Antibody Fv mutants against a Bacillus GntR family transcriptional regulator

Target, a GntR family transcriptional regulator from Bacillus: MELFKRTNLDKTELLLLYIMKELEADKAPVKLSYNQLQDYLRANRNTTSKAIKGLKEQGLLSVTVGQGKASNTYQLILGTKV

Starting Fv, heavy and light variable domains: VH: QVQLQESGPGLVKPSETLSLTCTVSGFSVSDHGWHWVRQAPGKGLEWLGVIILSEYTYYNTPFTSRLTISVDTSKNQFSLKLSSVTAADTAVYYCARSLFGGASHWGQGTLVTVSS VL: EIVLTQSPDFQSVTPKEKVTITCRASQSVDSQLHWYQQKPDQSPKLLIKHAKKLESGIPSRFSGSGSGTDFTLTINSLEAEDAATYYCQQSYRMPLTFGQGTKLEIK

Predicted structure:
């Protein structure tokens, strides 16, 4: 609930967080390609990478890198208070 | 508990604008994704579009020039406007929540007929 | 656009039989595939989300399987109340799309 009202997230990070929650990435890891993420975010690859990095740095997202050309796997980390 | 209810005219003349409203209760329309889906008589389900975080809209390709989805946060509602309608737009229109993860909440549907 | 093709379009079945409905995606949707039941004059009802997860309140005779491009909805022992049209829906890529539907009728 309060997760989406955090003032320390920029617009792209907030939208990424929202999409991860809607895909239930807090309940089970989700495999997503960069192309899919760019489509959801309406953002280029660089902006998408920065949003992912931003959520990782805040402890909200865990990323397991895919082997070879496989898509990465994402897990949303919902802590206690934000 | 979240409840969704469509409202609007059941009859619209060709070339005019179809306008529907979905009233949301039990949750804030500013959260989640709010979708419109339609079903022509005897046909399958067709996704029209979504509004996310009261701001970000995504429309199905055939509708990008005719469709507007918007939010009224003060009434906890989201709306559909489809301009320049024809008989092909006759359908039952549904509002729904969160099709990205599977939609467990749908309105009851409202039939809109486009006829002279 | 990802096209979802269901099989069969229509099936007339007897109670207690096992029913299998398939959904084939034109490209991989990983596990972002959901199943709905729709009875006449009713809204769609979510049965299965993320290919395999049974929605709360749905009878255990319903199950889902598959990933990537090939998905199956199974009704293990059909009941009369299962007469309906069934749709798959993908959320892997916008625009979101539905299969064309599979109508089940009771003999």
């Amino acid at each position: 609930m309060e997760l989406f009202k955090r003032t320390n997230l920029d617009k792209t990070e907030l939208l990424l967080l929202y999409i991860m929650k809607e895909l239930e990435a807090d309940k089970a890891p989700v495999k997503l390609s960069y192309n899919q993420l760019q489509d959801y975010l309406r953002a280029n690859r660089n902006t998408t990478s920065k949003a992912i990095k931003g959520l990782k740095e805040q402890g909200l997202l865990s990323v397991t890198v895919g082997q070879g050309k496989a898509s990465n796997t994402y897990q949303l980390i919902l802590g206690t208070k934000v | 508990q979240v409840q969704l209810q469509e409202s609007g005219p059941g009859l619209v003349k060709p070339s005019e604008t179809l306008s529907l409203t979905c009233t949301v209760s039990g949750f804030s329309v500013s959260d989640h994704g709010w979708h419109w889906v339609r079903q022509a008589p005897g046909k399958g389900l067709e996704w029209l579009g979504v509004i996310i975080l009261s701001e970000y809209t995504y429309y199905n390709t055939p509708f990008t020039s005719r469709l507007t989805i918007s939010v009224d946060t003060s009434k906890n509602q989201f709306s559909l406007k489809l301009s320049s309608v024809t008989a092909a737009d006759t359908a039952v229109y549904y509002c729904a929540r969160s099709l990205f993860g599977g939609a467990s909440h749908w309105g009851q549907g409202t039939l809109v007929t486009v006829s002279s | 656009e990802i096209v979802l093709t269901q099989s069969p379009d229509f099936q007339s079945v007897t109670p207690k039989e096992k029913v299998t409905i398939t959904c084939r995606a034109s490209q991989s949707v990983d596990s972002q595939l959901h199943w709905y039941q729709q009875k006449p004059d009713q809204s769609p009802k979510l049965l299965i989300k993320h290919a395999k997860k049974l929605e709360s309140g749905i009878p255990s005779r319903f199950s889902g399987s598959g990933s990537g491009t090939d998905f199956t909805l199974t009704i293990n022992s059909l009941e009369a109340e299962d007469a309906a049209t069934y749709y798959c829906q993908q959320s892997y890529r916008m625009p979101l799309t539905f299969g064309q539907g599979t109508k089940l009728e009771i003999k």

The site was largely helical. In the starting complex, heavy CDR2 lay against target Leu14, Leu15 and Tyr18, while heavy CDR1 and CDR3 hydrogen-bonded to target Glu22. Both chains met at target Tyr40, and the light chain also reached target Leu23, Glu24 and Gln36. Residues were numbered sequentially along each chain, without an antibody numbering scheme. All structures were generated by a model, and all effects on binding were predicted from them rather than measured. Each mutant was compared with the baseline, the best design up to that point.

1. Heavy p.Tyr58Arg had a positive predicted effect and became the baseline. In CDR2, the tyrosine had hydrogen-bonded to the backbone of target Tyr40 and rested against target Tyr40 and Arg42. Arginine kept the bond and the Arg42 contact, despite the like charges. Elsewhere, heavy Leu53 reached target Phe4, heavy Glu55 met target Lys11, and light Lys53 paired with target Glu24, while heavy Thr57 lost its bond to target Arg42 and heavy Phe100 left target Glu22. The benefit may have come from this wider adjustment around a preserved hydrogen bond.

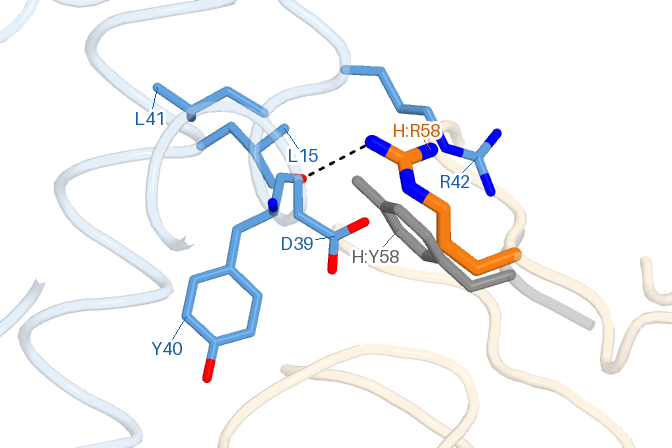
Heavy p.Tyr58Arg, with the old side chain in gray, the new one in orange, and target residues including Tyr40 and Arg42 in blue. The close-ups each come from a single predicted structure, whose polar contacts are dashed; the discussion ignores those that don't recur across predictions.

2. For heavy p.His32Asn + light p.Leu96Phe, the predicted effect was positive, and both mutations were carried forward. In heavy CDR1, the histidine had by then only grazed target Tyr18 and Glu22, and asparagine grazed Tyr18 alone. Neither residue at light position 96, in CDR3, held a steady target contact, and light Met94 lost its packing against target Tyr40. The contacts did not explain the gain, and this mutant alone could not assign it to either mutation.

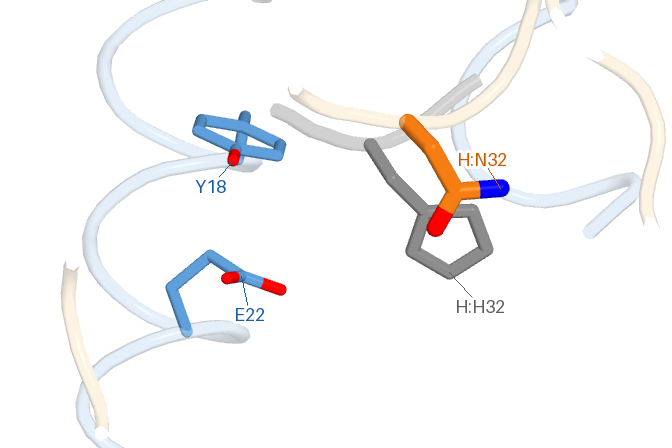
Heavy p.His32Asn beside target Tyr18 and Glu22.

3. Heavy p.Arg58Phe had a strongly negative predicted effect, so arginine was retained. Phenylalanine lay against target Tyr40 and Arg42, much as the original tyrosine had, but offered no side-chain donor to the Tyr40 backbone. Since both tyrosine and arginine had made that hydrogen bond, its loss was the likeliest cause. Removing a positive charge near target Arg42 evidently did not compensate.

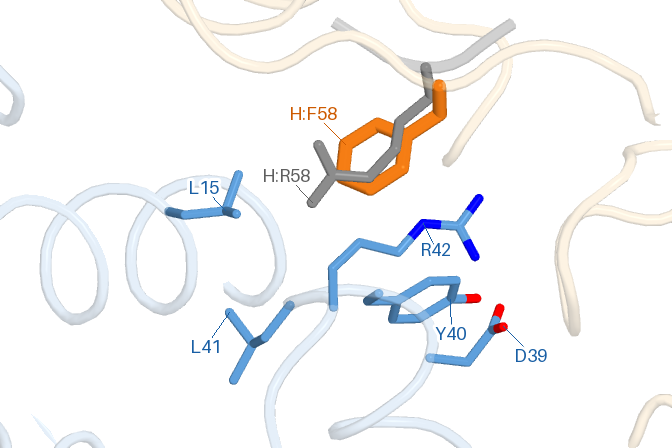
Heavy p.Arg58Phe with target Asp39, Tyr40, Leu41 and Arg42.

4. The predicted effect of light p.Gln32Phe was positive, and this mutant became the baseline. The CDR1 glutamine had only brushed target Leu23 and Gln36, whereas the ring packed against both and against target Leu32. Heavy Arg97 gained a salt bridge to target Glu22, and light Lys53 lost its bridge to target Glu24. Light Tyr92 exchanged its backbone bonds to target Gln36 and Tyr40 for a hydrogen bond to target Ser33. Firmer engagement of a previously loose patch plausibly accounted for the gain.

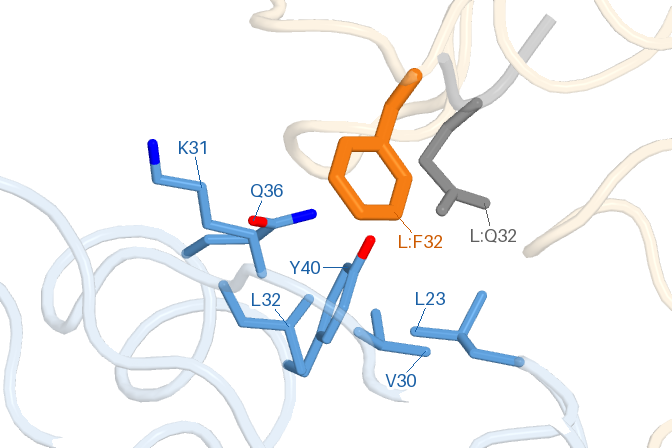
Light p.Gln32Phe among target Leu23, Leu32, Gln36 and Tyr40.

5. Heavy p.Gly33Ala + heavy p.Tyr56His was strongly negative in its predicted effect and was not kept. In the baseline, the backbone of heavy Gly33 in CDR1 had bonded to target Tyr18. Heavy Tyr56 in CDR2 had covered target Lys11 and Leu15 and bonded to the Lys11 backbone. The mutant could not be placed on the target with confidence, so its contacts were unknown. An added methyl group might have crowded target Tyr18, but neither mutation was tested alone.

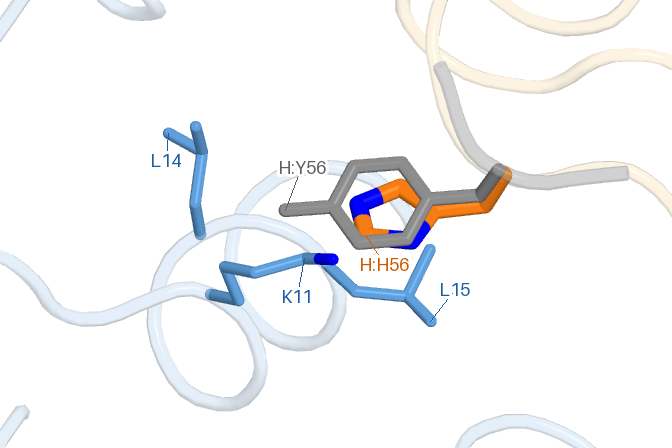
Heavy p.Tyr56His, laid onto the baseline pose, with target Lys11, Leu14 and Leu15.

6. Heavy p.Arg58Gly + heavy p.Arg97Trp gave a large negative predicted effect, and the baseline stood. Glycine lost the hydrogen bond to the target Tyr40 backbone and kept only a marginal contact with target Arg42. In CDR3, tryptophan gave up the salt bridge to target Glu22 and found no stable partner. The pose also shifted. Removing polar anchors from separate parts of the site probably unsettled the complex, although their individual shares were unresolved.

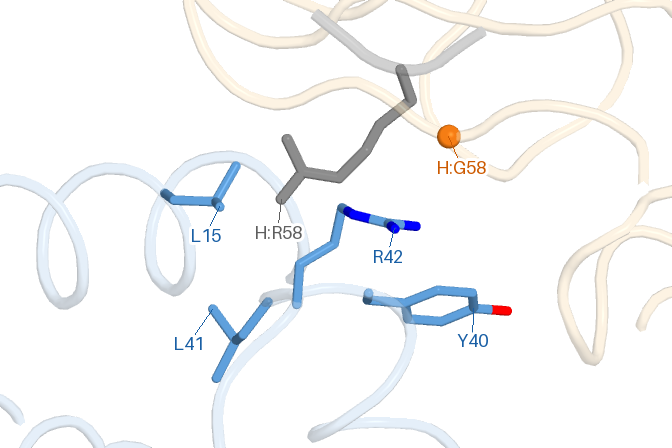
Heavy p.Arg58Gly with target Leu15, Tyr40, Leu41 and Arg42.

7. Heavy p.Ser98Gly was predicted to be about neutral and was not adopted. The CDR3 serine had hydrogen-bonded to target Glu22, which glycine scarcely reached. That bond appeared dispensable, perhaps because neighbouring heavy Arg97 already supplied the carboxylate with a charged partner.

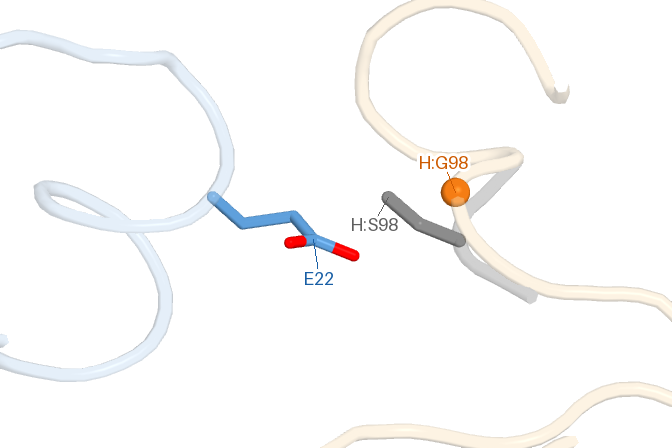
Heavy p.Ser98Gly next to target Glu22.

8. With heavy p.Tyr56Glu, predicted binding was essentially unchanged, and tyrosine stayed. Glutamate lost the hydrogen bond to the target Lys11 backbone and made only faint contact with target Lys11 and Leu15, where the ring had packed. Its negative charge produced no salt bridge with the lysine. The tyrosine's contacts therefore seemed to contribute less than their appearance suggested.

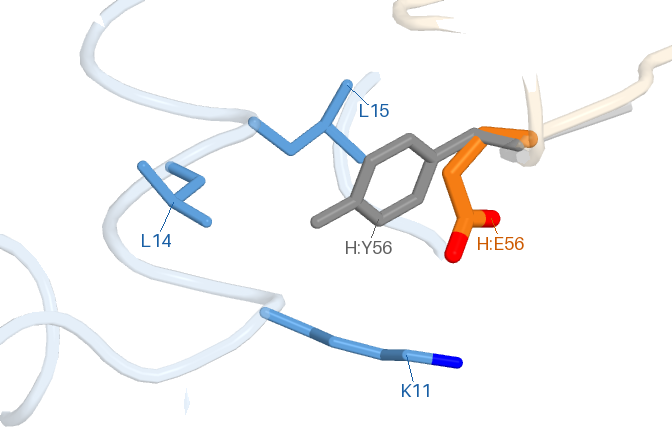
Heavy p.Tyr56Glu facing target Lys11, Leu14 and Leu15.

9. Light p.Tyr92Thr had a roughly neutral predicted effect and was set aside. In CDR3, threonine preserved the packing against target Gln36 but lost the tyrosine's hydrogen bond to target Ser33. Light Lys53 regained its salt bridge with target Glu24. Either these changes offset each other or a small side chain was sufficient here.

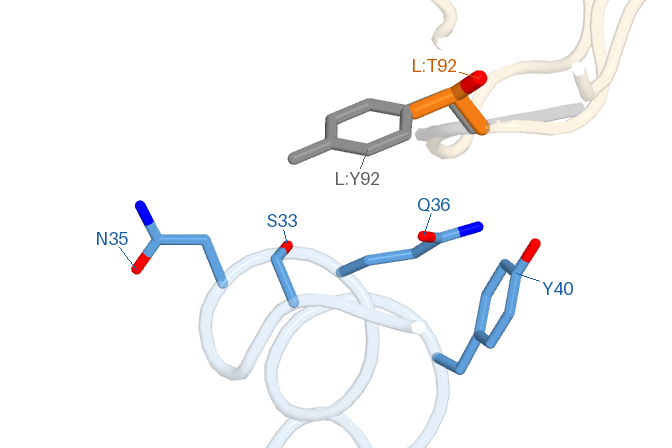
Light p.Tyr92Thr with target Ser33, Asn35, Gln36 and Tyr40.

10. The predicted effect of heavy p.Asp31Gly was about neutral, leaving the baseline in place. The CDR1 aspartate had sat near the like-charged target Glu2, while glycine merely skimmed target Phe4. Any relief of repulsion may have been cancelled elsewhere, since heavy Tyr56 lost its bond to the target Lys11 backbone and heavy Arg97 its salt bridge to target Glu22.

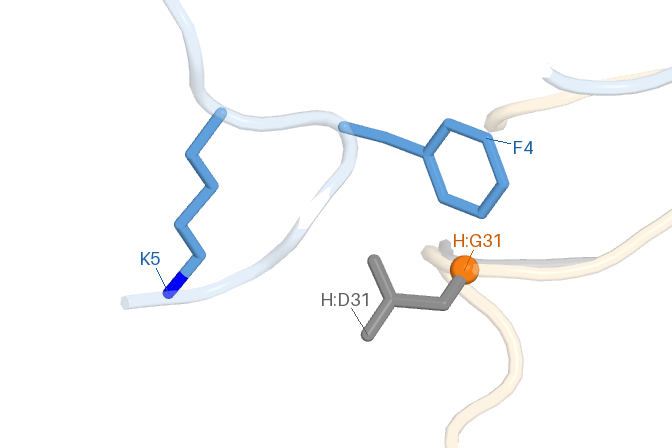
Heavy p.Asp31Gly near target Phe4 and Lys5.

11. Light p.Phe96Val had a negative predicted effect, and phenylalanine was retained. Although the ring had lacked a steady contact when introduced, it packed against target Tyr40 in this baseline. Valine did not, and light Met94 took up contact with that tyrosine. Light Lys53 paired with target Glu24, but the bond from heavy Tyr56 to target Lys11 and the bridge from heavy Arg97 to target Glu22 disappeared. This single mutation suggested that an aromatic ring was useful here, reaching a residue that neither valine nor the earlier leucine had steadily engaged.

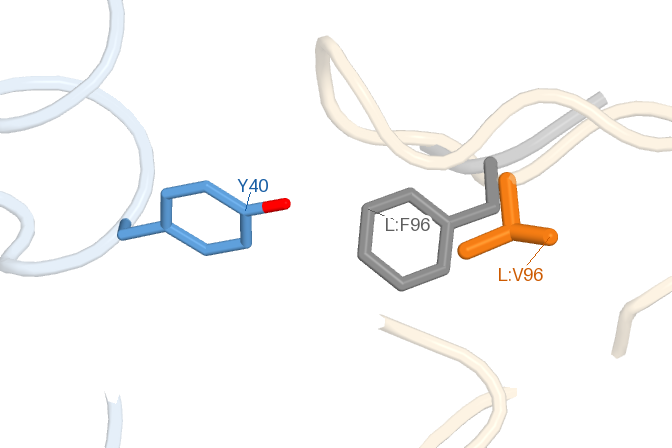
Light p.Phe96Val beside target Tyr40.

12. Light p.Phe32Tyr made no appreciable difference to predicted binding and was not carried forward. Tyrosine reproduced the packing against target Leu23, Leu32 and Gln36 and added a hydrogen bond to the backbone of target Lys31. A hydroxyl must give up bonds to water to form such a contact, which may explain the lack of a net gain.

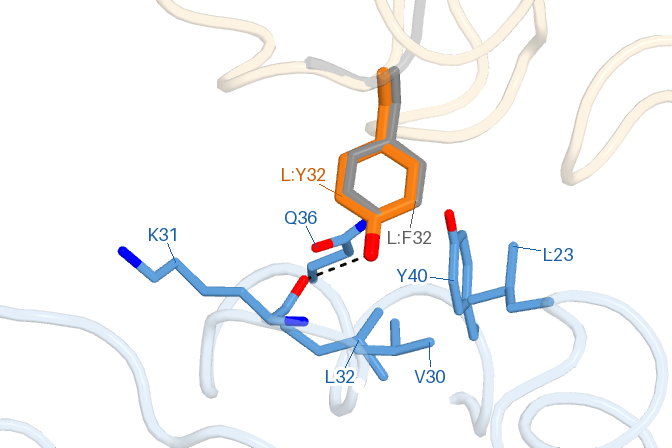
Light p.Phe32Tyr among target Leu23, Lys31, Leu32 and Gln36.

13. For heavy p.Tyr56Phe, the predicted effect was close to neutral, and the baseline was kept. The ring still lay across target Lys11 and Leu15, and only the hydrogen bond to the Lys11 backbone was lost. Together with the glutamate in mutant 8, this indicated that neither the hydroxyl nor the ring was essential.

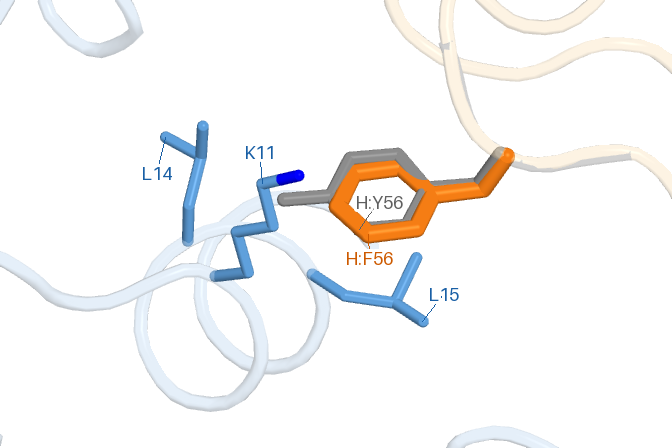
Heavy p.Tyr56Phe with target Lys11, Leu14 and Leu15.

14. Light p.Lys53Gly was approximately neutral in its predicted effect and was not taken up. Neither residue at this CDR2 position made a persistent target contact. The lysine's salt bridge to target Glu24 had come and gone in other mutants without tracking their outcomes, consistent with a peripheral interaction.

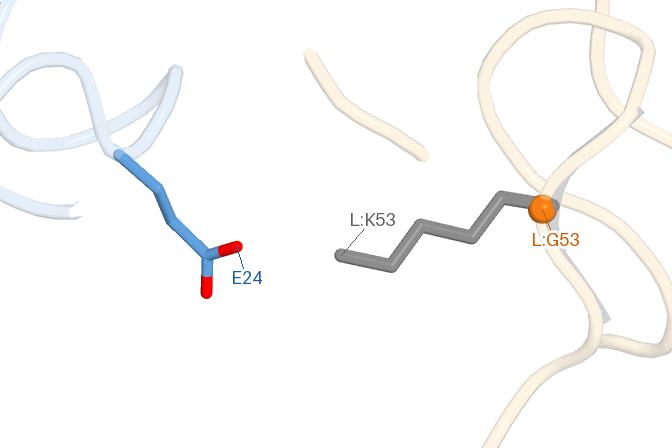
Light p.Lys53Gly near target Glu24.

15. Heavy p.Gly33Arg + heavy p.Ile52Leu produced a strongly negative predicted effect and was discarded. Arginine packed against target Glu22 and formed a salt bridge with it, but the glycine's backbone bond to target Tyr18 was lost, as was the bridge from heavy Arg97 to that glutamate. In CDR2, leucine kept the isoleucine's contact with target Leu15 but not with Tyr18. Heavy Leu53 traded target Phe4 for Leu15, and heavy Tyr56 lost its bond to target Lys11. A looser hold on target Tyr18 was a plausible cause, to which either mutation could have contributed.

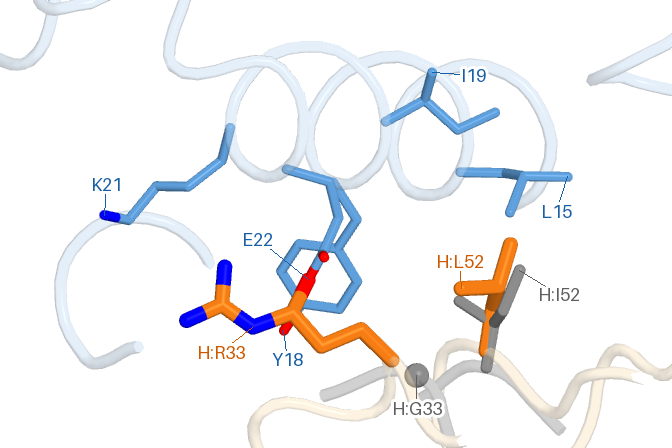
Heavy p.Gly33Arg + heavy p.Ile52Leu with target Leu15, Tyr18, Ile19, Lys21 and Glu22.

16. Light p.Phe32Asn had a near-neutral predicted effect, and phenylalanine remained. Asparagine replaced the ring's packing against target Leu23, Leu32 and Gln36 with a hydrogen bond to Gln36, while heavy Tyr56 lost its bond to target Lys11. Aromatic bulk was thus not required. The position seemed to be served by either packing or a well-placed polar bond, neither of which the original glutamine had established.

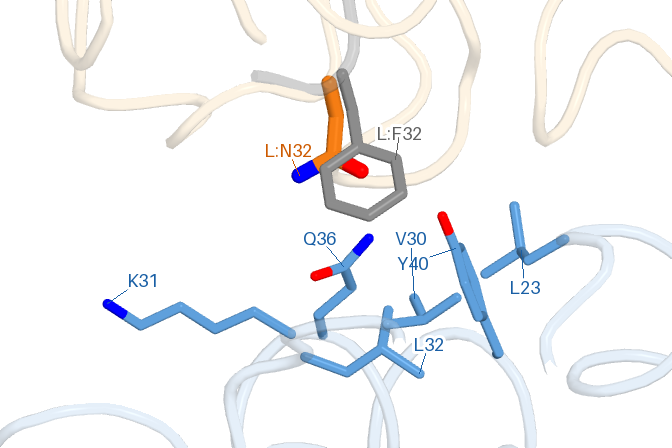
Light p.Phe32Asn among target Leu23, Leu32, Gln36 and Tyr40.

The best design overall was mutant 4, which carried heavy p.His32Asn + heavy p.Tyr58Arg + light p.Gln32Phe + light p.Leu96Phe. Relative to the starting Fv, the combined predicted effect was strongly positive, and the interface was modelled with confidence.

Final Fv: VH: QVQLQESGPGLVKPSETLSLTCTVSGFSVSDNGWHWVRQAPGKGLEWLGVIILSEYTRYNTPFTSRLTISVDTSKNQFSLKLSSVTAADTAVYYCARSLFGGASHWGQGTLVTVSS VL: EIVLTQSPDFQSVTPKEKVTITCRASQSVDSFLHWYQQKPDQSPKLLIKHAKKLESGIPSRFSGSGSGTDFTLTINSLEAEDAATYYCQQSYRMPFTFGQGTKLEIK

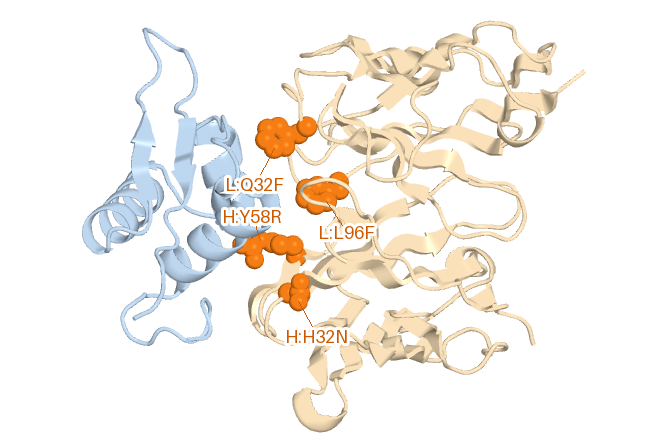
The whole final complex, with the target in pale blue, the Fv in pale orange, and side chains that differ from the start as orange spheres.

The predictions favored a binder that engaged both the backbone and the side chain of target Tyr40. Heavy position 58 did best with a long hydrogen-bond donor, arginine ahead of tyrosine, and light position 96 with phenylalanine. Near target Leu23, Leu32 and Gln36, they favored a definite contact from light position 32, supplied about equally well by phenylalanine, tyrosine or asparagine. Around target Tyr18 and Glu22, the preferred arrangement kept glycine at heavy position 33, isoleucine at 52 and a positively charged arginine at 97, although that evidence came only from paired mutations.

Heavy positions 31, 56 and 98 and light positions 53 and 92 tolerated the substitutions tried, without predicted benefit. The changes to avoid were removing the donor at heavy position 58, shrinking the ring at light position 96 to a small aliphatic group and, less certainly, adding a side chain at heavy position 33 or otherwise disturbing the contacts with target Tyr18.